Student: How does a nanobody grip a surface where greasy patches lie among lysines and arginines? The target is a transcription elongation factor from Cannabaceae, possibly just one domain.

Target: MEKEFLKLFESMKKAADVAACPKVSPNGAEVSRCVDALKKLGSFPINKHLLESTKVGQRLLPLIKKHPNEKIRSMASKLRQKWKTLYIRELTREKKNSSSTDQKAKCDQYKAIKVFKIRLPSGEVLVRVF

Starting nanobody: QVQLQESGGGLVQPGGSLRLSCAASGSIFIILDMGWYRQAPGKQREQVATIDIQGNTNYADSVKGRFTISRDNAKNTVYLQMNSLKPEDTAVYYCNAVNELDLLFDITSWGQGTQVTVSS

Predicted complex (target, then binder):
Amino acid sequence: MEKEFLKLFESMKKAADVAACPKVSPNGAEVSRCVDALKKLGSFPINKHLLESTKVGQRLLPLIKKHPNEKIRSMASKLRQKWKTLYIRELTREKKNSSSTDQKAKCDQYKAIKVFKIRLPSGEVLVRVF
Amino acid sequence: QVQLQESGGGLVQPGGSLRLSCAASGSIFIILDMGWYRQAPGKQREQVATIDIQGNTNYADSVKGRFTISRDNAKNTVYLQMNSLKPEDTAVYYCNAVNELDLLFDITSWGQGTQVTVSS
């Protein structure tokens, strides 16, 4: 499931790069292929674990911020929001069903994660995990 | 979504002390990292101090030995005890917190800021 999802994600990124070329029509076949790839990702049966393991939520952000095509930016933004909503829903369900022992185990899992903050010239701070 | 509320700022004389607080509310998330940043007029926002879920701290060189960061995980609250304050510490102080959603989606959450003014 993870390998299949990542294959779809990488295919979408390649289609987005092609659609970003200066000579590409904003409504042409190249943009349509990227839109279709985004729809396939949106239809994929993802879950909280897949979002955690693939990190596609943060990996989609450059497309949203920097892609020259407005339709592609908009669809990518909606896809990311859908994934955020799903993550929150599943985490909420998990919290309702968990014991104090399960919460401690979850907290211990996160102790191994190193959080790095990168300062941008604009004063913004980005959060990254290695 | 996490809401951050800073408090404890104000006007103080050089050599004085202030304690800043920042509470993270409404969160079902585990708060992994909390910290304080500051921005003086005409300057870029700079990191002052951070504290992770294990209690490991990091301080800017300019505040080491004078400022102490701490957290209360039960209240999801971070504190900054500021001692031996100098005019150079005058700034708006911003709270930051990083939860698991923030990590996965590269979200940065800031409070509204609290003014600290050090002048005679």
């Amino acid at each position: 499931m993870e390998k299949e999802f990542l294959k779809l994600f990488e295919s979408m990124k390649k289609a987005a790069d092609v659609a970003a070329c200066p000579k590409v029509s904003p409504n042409g076949a190249e943009v349509s292929r990227c839109v279709d790839a985004l729809k396939k990702l949106g239809s994929f049966p993802i879950n909280k674990h897949l979002l955690e393991s693939t990190k596609v939520g943060q990996r989609l952000l450059p497309l949203i911020k920097k892609h020259p095509n407005e339709k592609i930016r908009s669809m990518a933004s909606k896809l990311r929001q859908k994934w955020k909503t799903l993550y929150i829903r599943e985490l909420t369900r998990e919290k309702k069903n968990s014991s104090s022992t399960d919460q401690k185990a979850k907290c211990d899992q996160y102790k191994a994660i190193k959080v790095f903050k990168i300062r941008l010239p604009s004063g913004e701070v980005l959060v990254r995990v290695f | 979504q996490v809401q951050l509320q800073e408090s404890g700022g104000g006007l103080v004389q050089p050599g004085g002390s202030l304690r800043l607080s920042c509470a993270a509310s409404g969160s079902i998330f585990i708060i992994l990292d909390m910290g304080w940043y500051r921005q003086a007029p005409g300057k870029q926002r700079e990191q002052v101090a951070t504290i992770d879920i294990q209690g490991n701290t990091n301080y800017a060189d300019s505040v080491k030995g004078r400022f102490t960061i701490s957290r209360d995980n039960a209240k999801n609250t971070v504190y900054l005890q500021m001692n031996s304050l100098k005019p150079e510490d005058t700034a708006v102080y911003y709270c930051n917190a990083v939860n698991e959603l923030d990590l996965l989606f590269d979200i940065t959450s800031w409070g509204q800021g609290t003014q600290v003014t050090v002048s005679s």

Tutor: It must cover the greasy parts without stranding charges. Initially, its CDR1 and CDR2 loops meet target helices, while CDR3 reaches both helices and strands. Numbering is sequential along each chain, with no antibody scheme. Every structure and binding effect here is computed, not measured.

Student: Good or bad for predicted binding: D to G at position 106, in the binder's CDR3?

Tutor: Good. The aspartate lies against target Q58 and L61 and pairs with R128. Glycine gives that up, but makes a backbone-to-backbone hydrogen bond with target V127, as binder T108 now does with V125. Losing the side chain may let the loop settle against the strand. This becomes the running best.

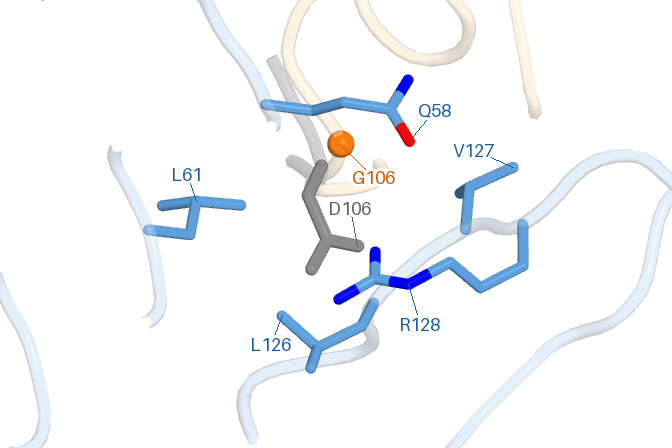
D to G at position 106 near target Q58, V127 and R128, with old side chains gray, new ones orange and target residues blue. Each close-up shows one of several predicted models, with close polar atoms joined by dashes; some don't hold up in repeat predictions, and the text doesn't count them.

Student: What would you expect from F to Y at position 29 with G to P at position 106?

Tutor: Probably much weaker binding, with no reliable pose. Binder F29, in CDR1, ordinarily touches target L91. Proline lacks a backbone NH and might disrupt the pairing with target V127, but either change could be responsible.

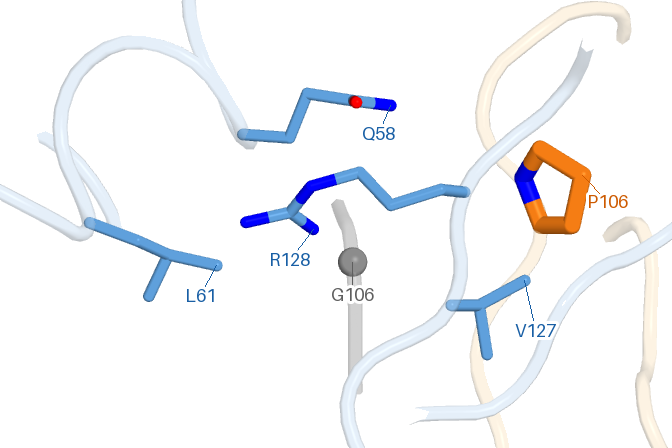
G to P at position 106, overlaid on the earlier pose near target Q58 and V127.

Student: Does G to M at position 106 gain or lose predicted affinity?

Tutor: It loses affinity. Methionine reaches target Q58 and L126, but the backbone pairings with V127 and V125 disappear. Those seem worth more than the added packing.

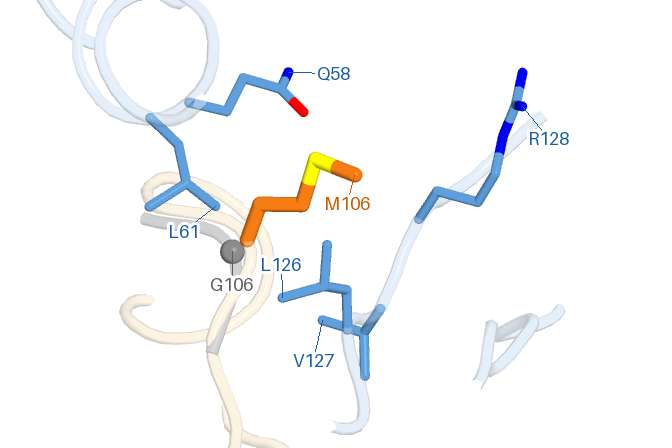
G to M at position 106 near target Q58, L126 and V127.

Student: Gain, loss or no change from L to Y at position 101 with F to Y at position 105?

Tutor: A large predicted loss, and no dependable pose. In the running best, both CDR3 residues lie against target K84 and Y87, with binder F105 also touching G57, R80 and W83. Extra bulk or hydroxyls may fit poorly there.

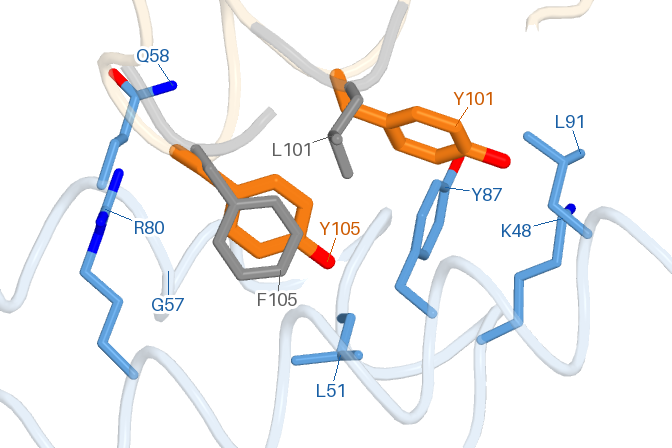
L to Y at position 101 and F to Y at position 105, overlaid on the earlier pose near target R80 and Y87.

Student: True or false: with L to W at position 32, predicted binding is weaker than the running best's.

Tutor: True. This CDR1 residue keeps target Y110 and I113 and adds C107, but binder I53 and Q54 lose contacts with target K111. The large ring may displace neighboring CDR2.

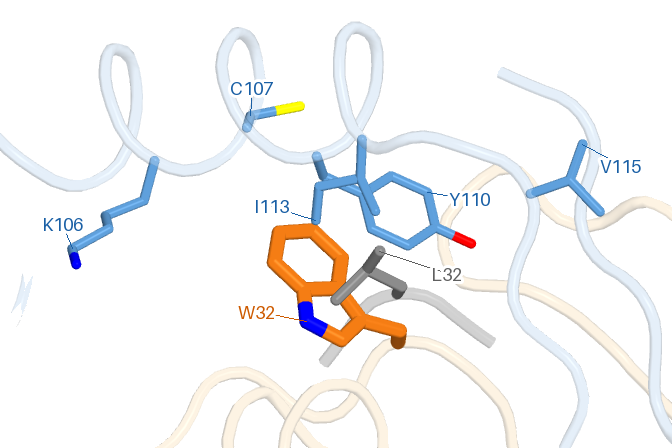
L to W at position 32 near target C107, Y110 and I113.

Student: Good or bad: L to F at position 32?

Tutor: Very bad, the prediction says, with no trustworthy pose. Leucine seems to suit target Y110 and I113 better than either ring, though the contacts don't explain why phenylalanine fares worse than tryptophan.

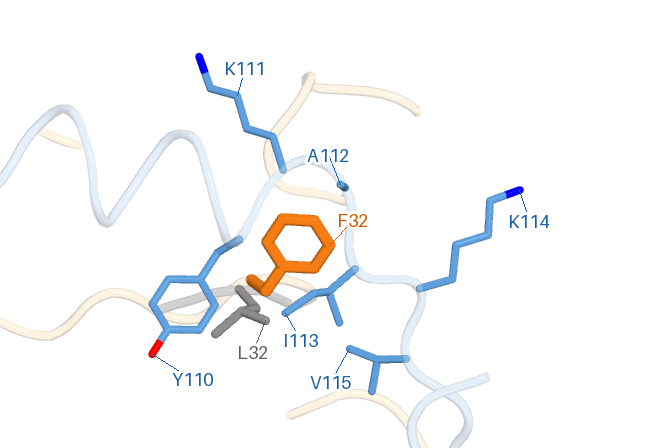
L to F at position 32, overlaid on the earlier pose near target Y110 and I113.

Student: What should I to T at position 53 do to binding?

Tutor: Probably weaken it. Isoleucine in CDR2 rests on target K111, which threonine only grazes, and binder G106 loses its bond to target V127. Lysine's hydrocarbon stem plausibly prefers the greasier partner.

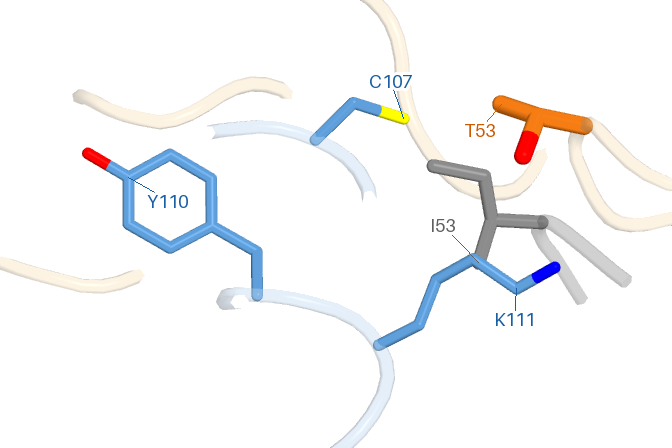
I to T at position 53 near target K111.

Student: Does affinity rise or fall with L to V at position 101 and I to N at position 107?

Tutor: It is predicted to rise. Valine keeps leucine's contacts with target K84, Y87 and I88. Asparagine, also in CDR3, trades packing on target L61 and L126 for hydrogen bonds to R80 and K84, while binder F29 gains target I88 and K95. Neither change earns credit alone, and both enter the running best.

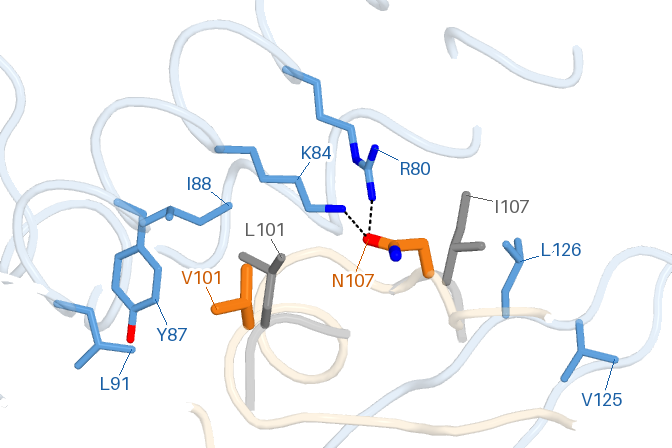
L to V at position 101 and I to N at position 107 near target R80, K84 and Y87.

Student: Gain, loss or no change from L to I at position 103?

Tutor: Essentially no predicted change. This CDR3 residue keeps target V129 and swaps I113 for Y110, apparently an even hydrophobic trade. Leucine stays.

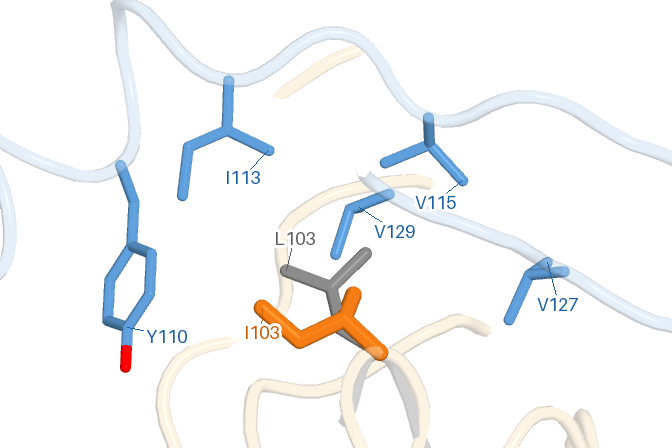
L to I at position 103 near target Y110, I113 and V129.

Student: True or false: I to D at position 28 with G to D at position 106 weakens predicted binding.

Tutor: True, greatly, and no convincing pose emerges. Binder I28 loses the hydrophobic side chain that met target T92 and K95, while position 106 regains a side chain that may hinder strand pairing. Nearby positive charges don't guarantee that acids help.

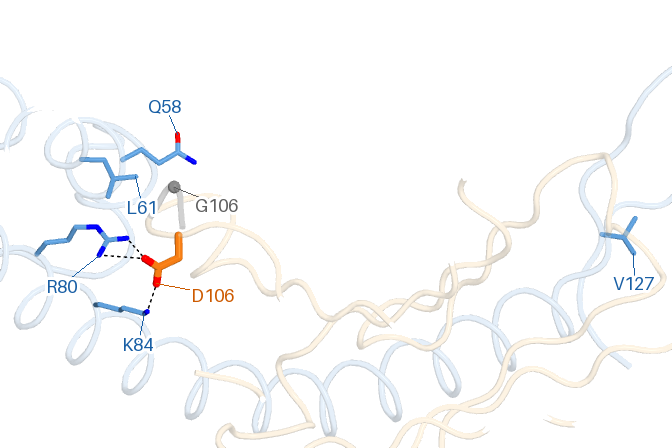
G to D at position 106 near target Q58, R80 and V127.

Student: Good or bad: L to K at position 32 with F to Y at position 105?

Tutor: Very bad for predicted binding, leaving the pose uncertain. Lysine brings charge where leucine covers target Y110, I113 and V115, and tyrosine brings a hydroxyl where phenylalanine meets W83. Either could be costly.

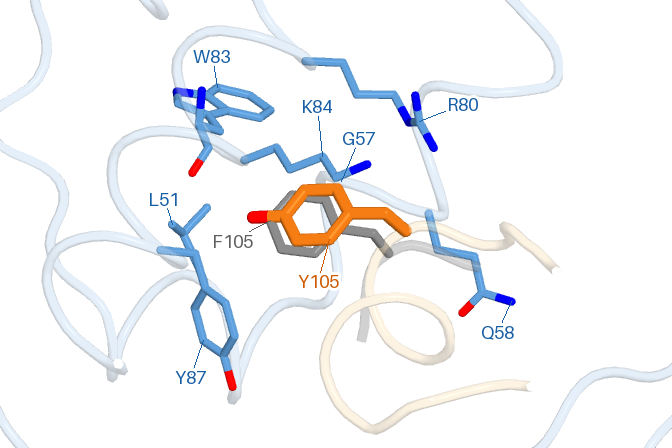
F to Y at position 105 near target R80, W83 and Y87.

Student: What do you expect from F to D at position 105?

Tutor: Probably far weaker binding. The pose changes, and aspartate finds no lasting contact. Target R80 and K84 apparently offer their stems, alongside W83 and Y87, as a seat for a ring that a small acid cannot fill.

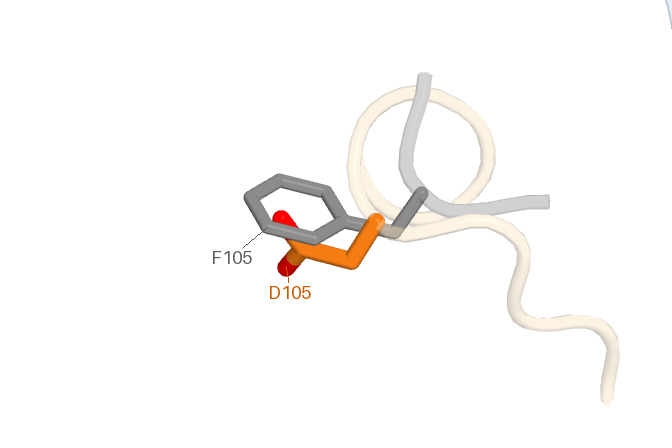
F to D at position 105, with the old binder overlaid on the new pose and no target residue close enough to draw.

Student: Is affinity gained or lost by L to I at position 32 with F to Y at position 105?

Tutor: Much is lost in the prediction. The binder sits differently: isoleucine meets target Y87 instead of the Y110 patch, and tyrosine holds nothing consistently. Blame cannot be divided.

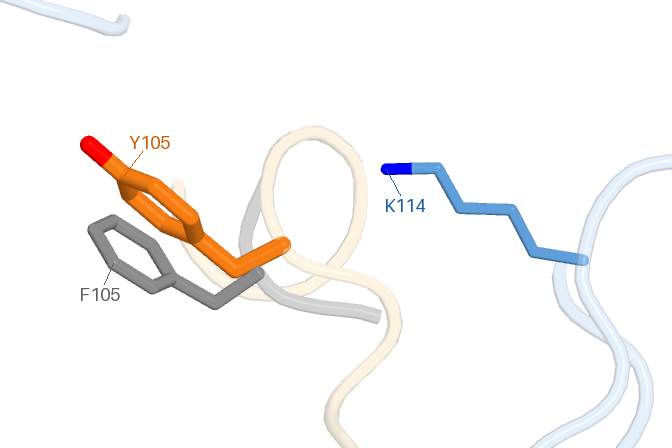
F to Y at position 105 near target K114, with the old binder overlaid on the new pose.

Student: Gain, loss or no change from I to F at position 28 with V to G at position 101?

Tutor: A large predicted loss. Phenylalanine keeps target T92 and exchanges K95 for K96, while glycine scarcely reaches Y87 and I88. Uncovering that helix face is a plausible cause, though not isolated.

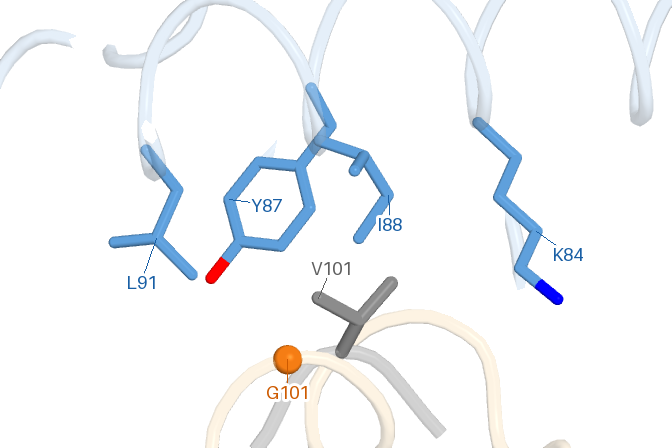
V to G at position 101 near target K84, Y87 and I88.

Student: True or false: L to V at position 103 with F to Y at position 105 weakens predicted binding.

Tutor: True, severely, with no credible pose. Valine may fall short of target I113 and V129. Every mutant with binder Y105 fares far worse, which casts suspicion on the hydroxyl, but each carries another change.

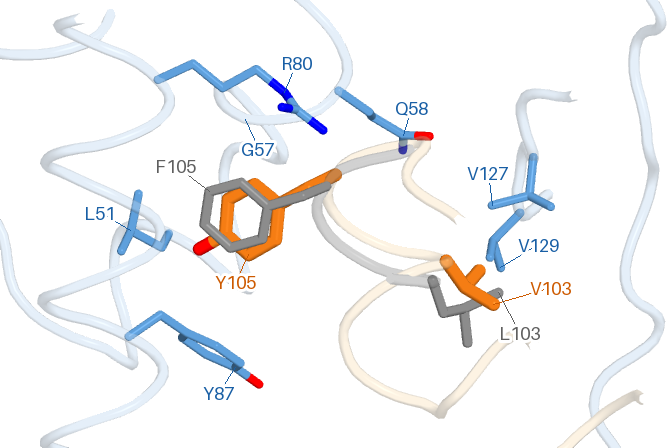
L to V at position 103 and F to Y at position 105, overlaid on the earlier pose near target R80 and V129.

Student: Good or bad: N to L at position 107?

Tutor: Neither, by prediction. Leucine rests against target R80, replacing hydrogen bonds to R80 and K84, so those bonds look dispensable. Asparagine stays.

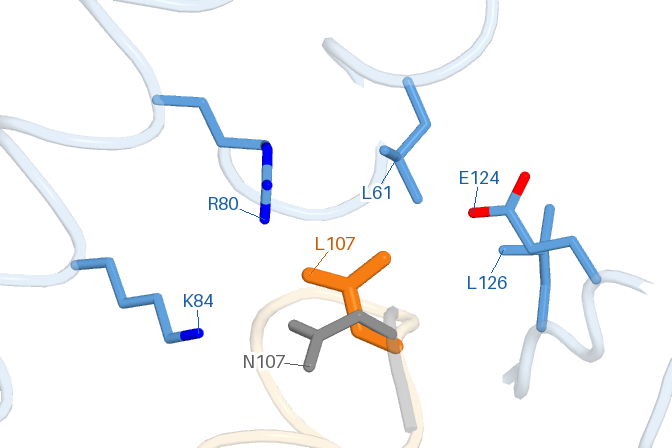
N to L at position 107 near target R80 and K84.

Student: What should D to E at position 102 with L to I at position 103 do to binding?

Tutor: Probably nothing. Either acid at this CDR3 position only brushes target V127, and isoleucine again trades target I113 for Y110. Neither change is kept.

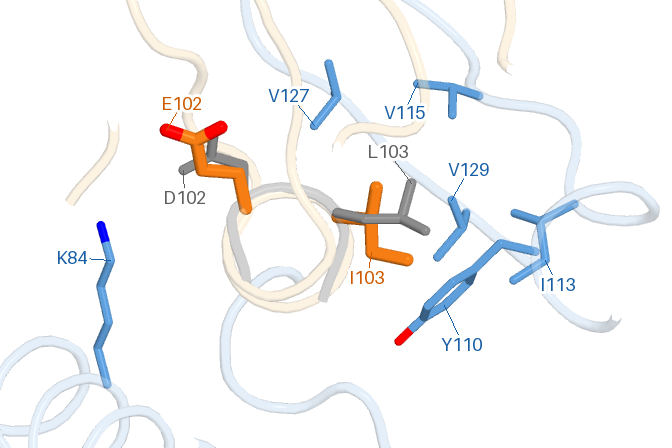
D to E at position 102 and L to I at position 103 near target Y110, V127 and V129.

Student: Does affinity rise or fall with D to Q at position 33 and I to L at position 53?

Tutor: Predicted affinity falls, and the pose shifts. Neutral glutamine, in CDR1, forfeits the salt bridge to target K117 and touches V127, while leucine slips off K111. Both losses may matter.

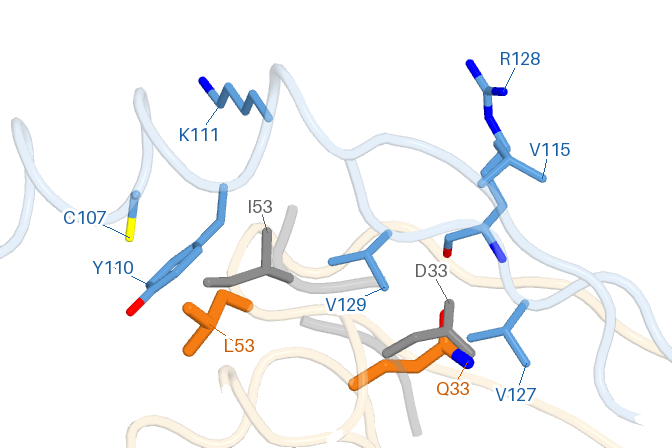
D to Q at position 33 and I to L at position 53 near target K111 and V127.

Student: Which design is best overall?

Tutor: The one carrying D to G at position 106, L to V at position 101 and I to N at position 107. It is predicted to bind far better than the start, with a confident interface.

Final nanobody: QVQLQESGGGLVQPGGSLRLSCAASGSIFIILDMGWYRQAPGKQREQVATIDIQGNTNYADSVKGRFTISRDNAKNTVYLQMNSLKPEDTAVYYCNAVNEVDLLFGNTSWGQGTQVTVSS

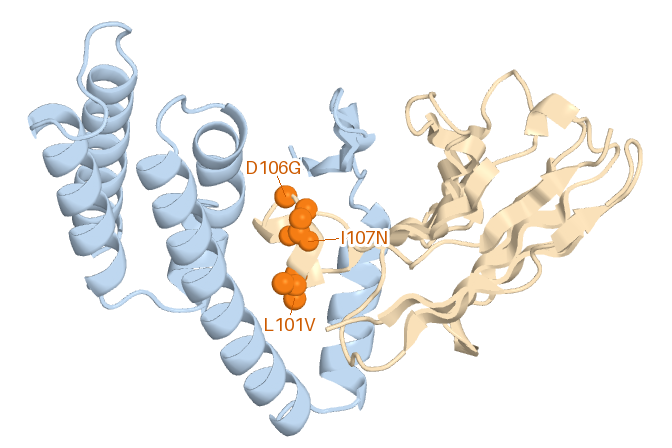
The final complex, target pale blue and binder pale orange, with side chains differing from the start as orange spheres.

Student: So what does this target want?

Tutor: The predictions favor binder F105 against target R80, W83, K84 and Y87, with G106 pairing to the backbone of target V127. They favor aliphatic side chains at binder positions 32, 53 and 101: leucine on the target's Y110 patch, isoleucine on K111, and valine on Y87 and I88. Binder D33 pairing with target K117 looks worth keeping, while binder positions 102, 103 and 107 tolerate the swaps E, I and L, respectively. Avoid rings at 32, threonine at 53, side chains at 106 and aspartate at 105, and treat tyrosine at 105 and glycine at 101 with suspicion.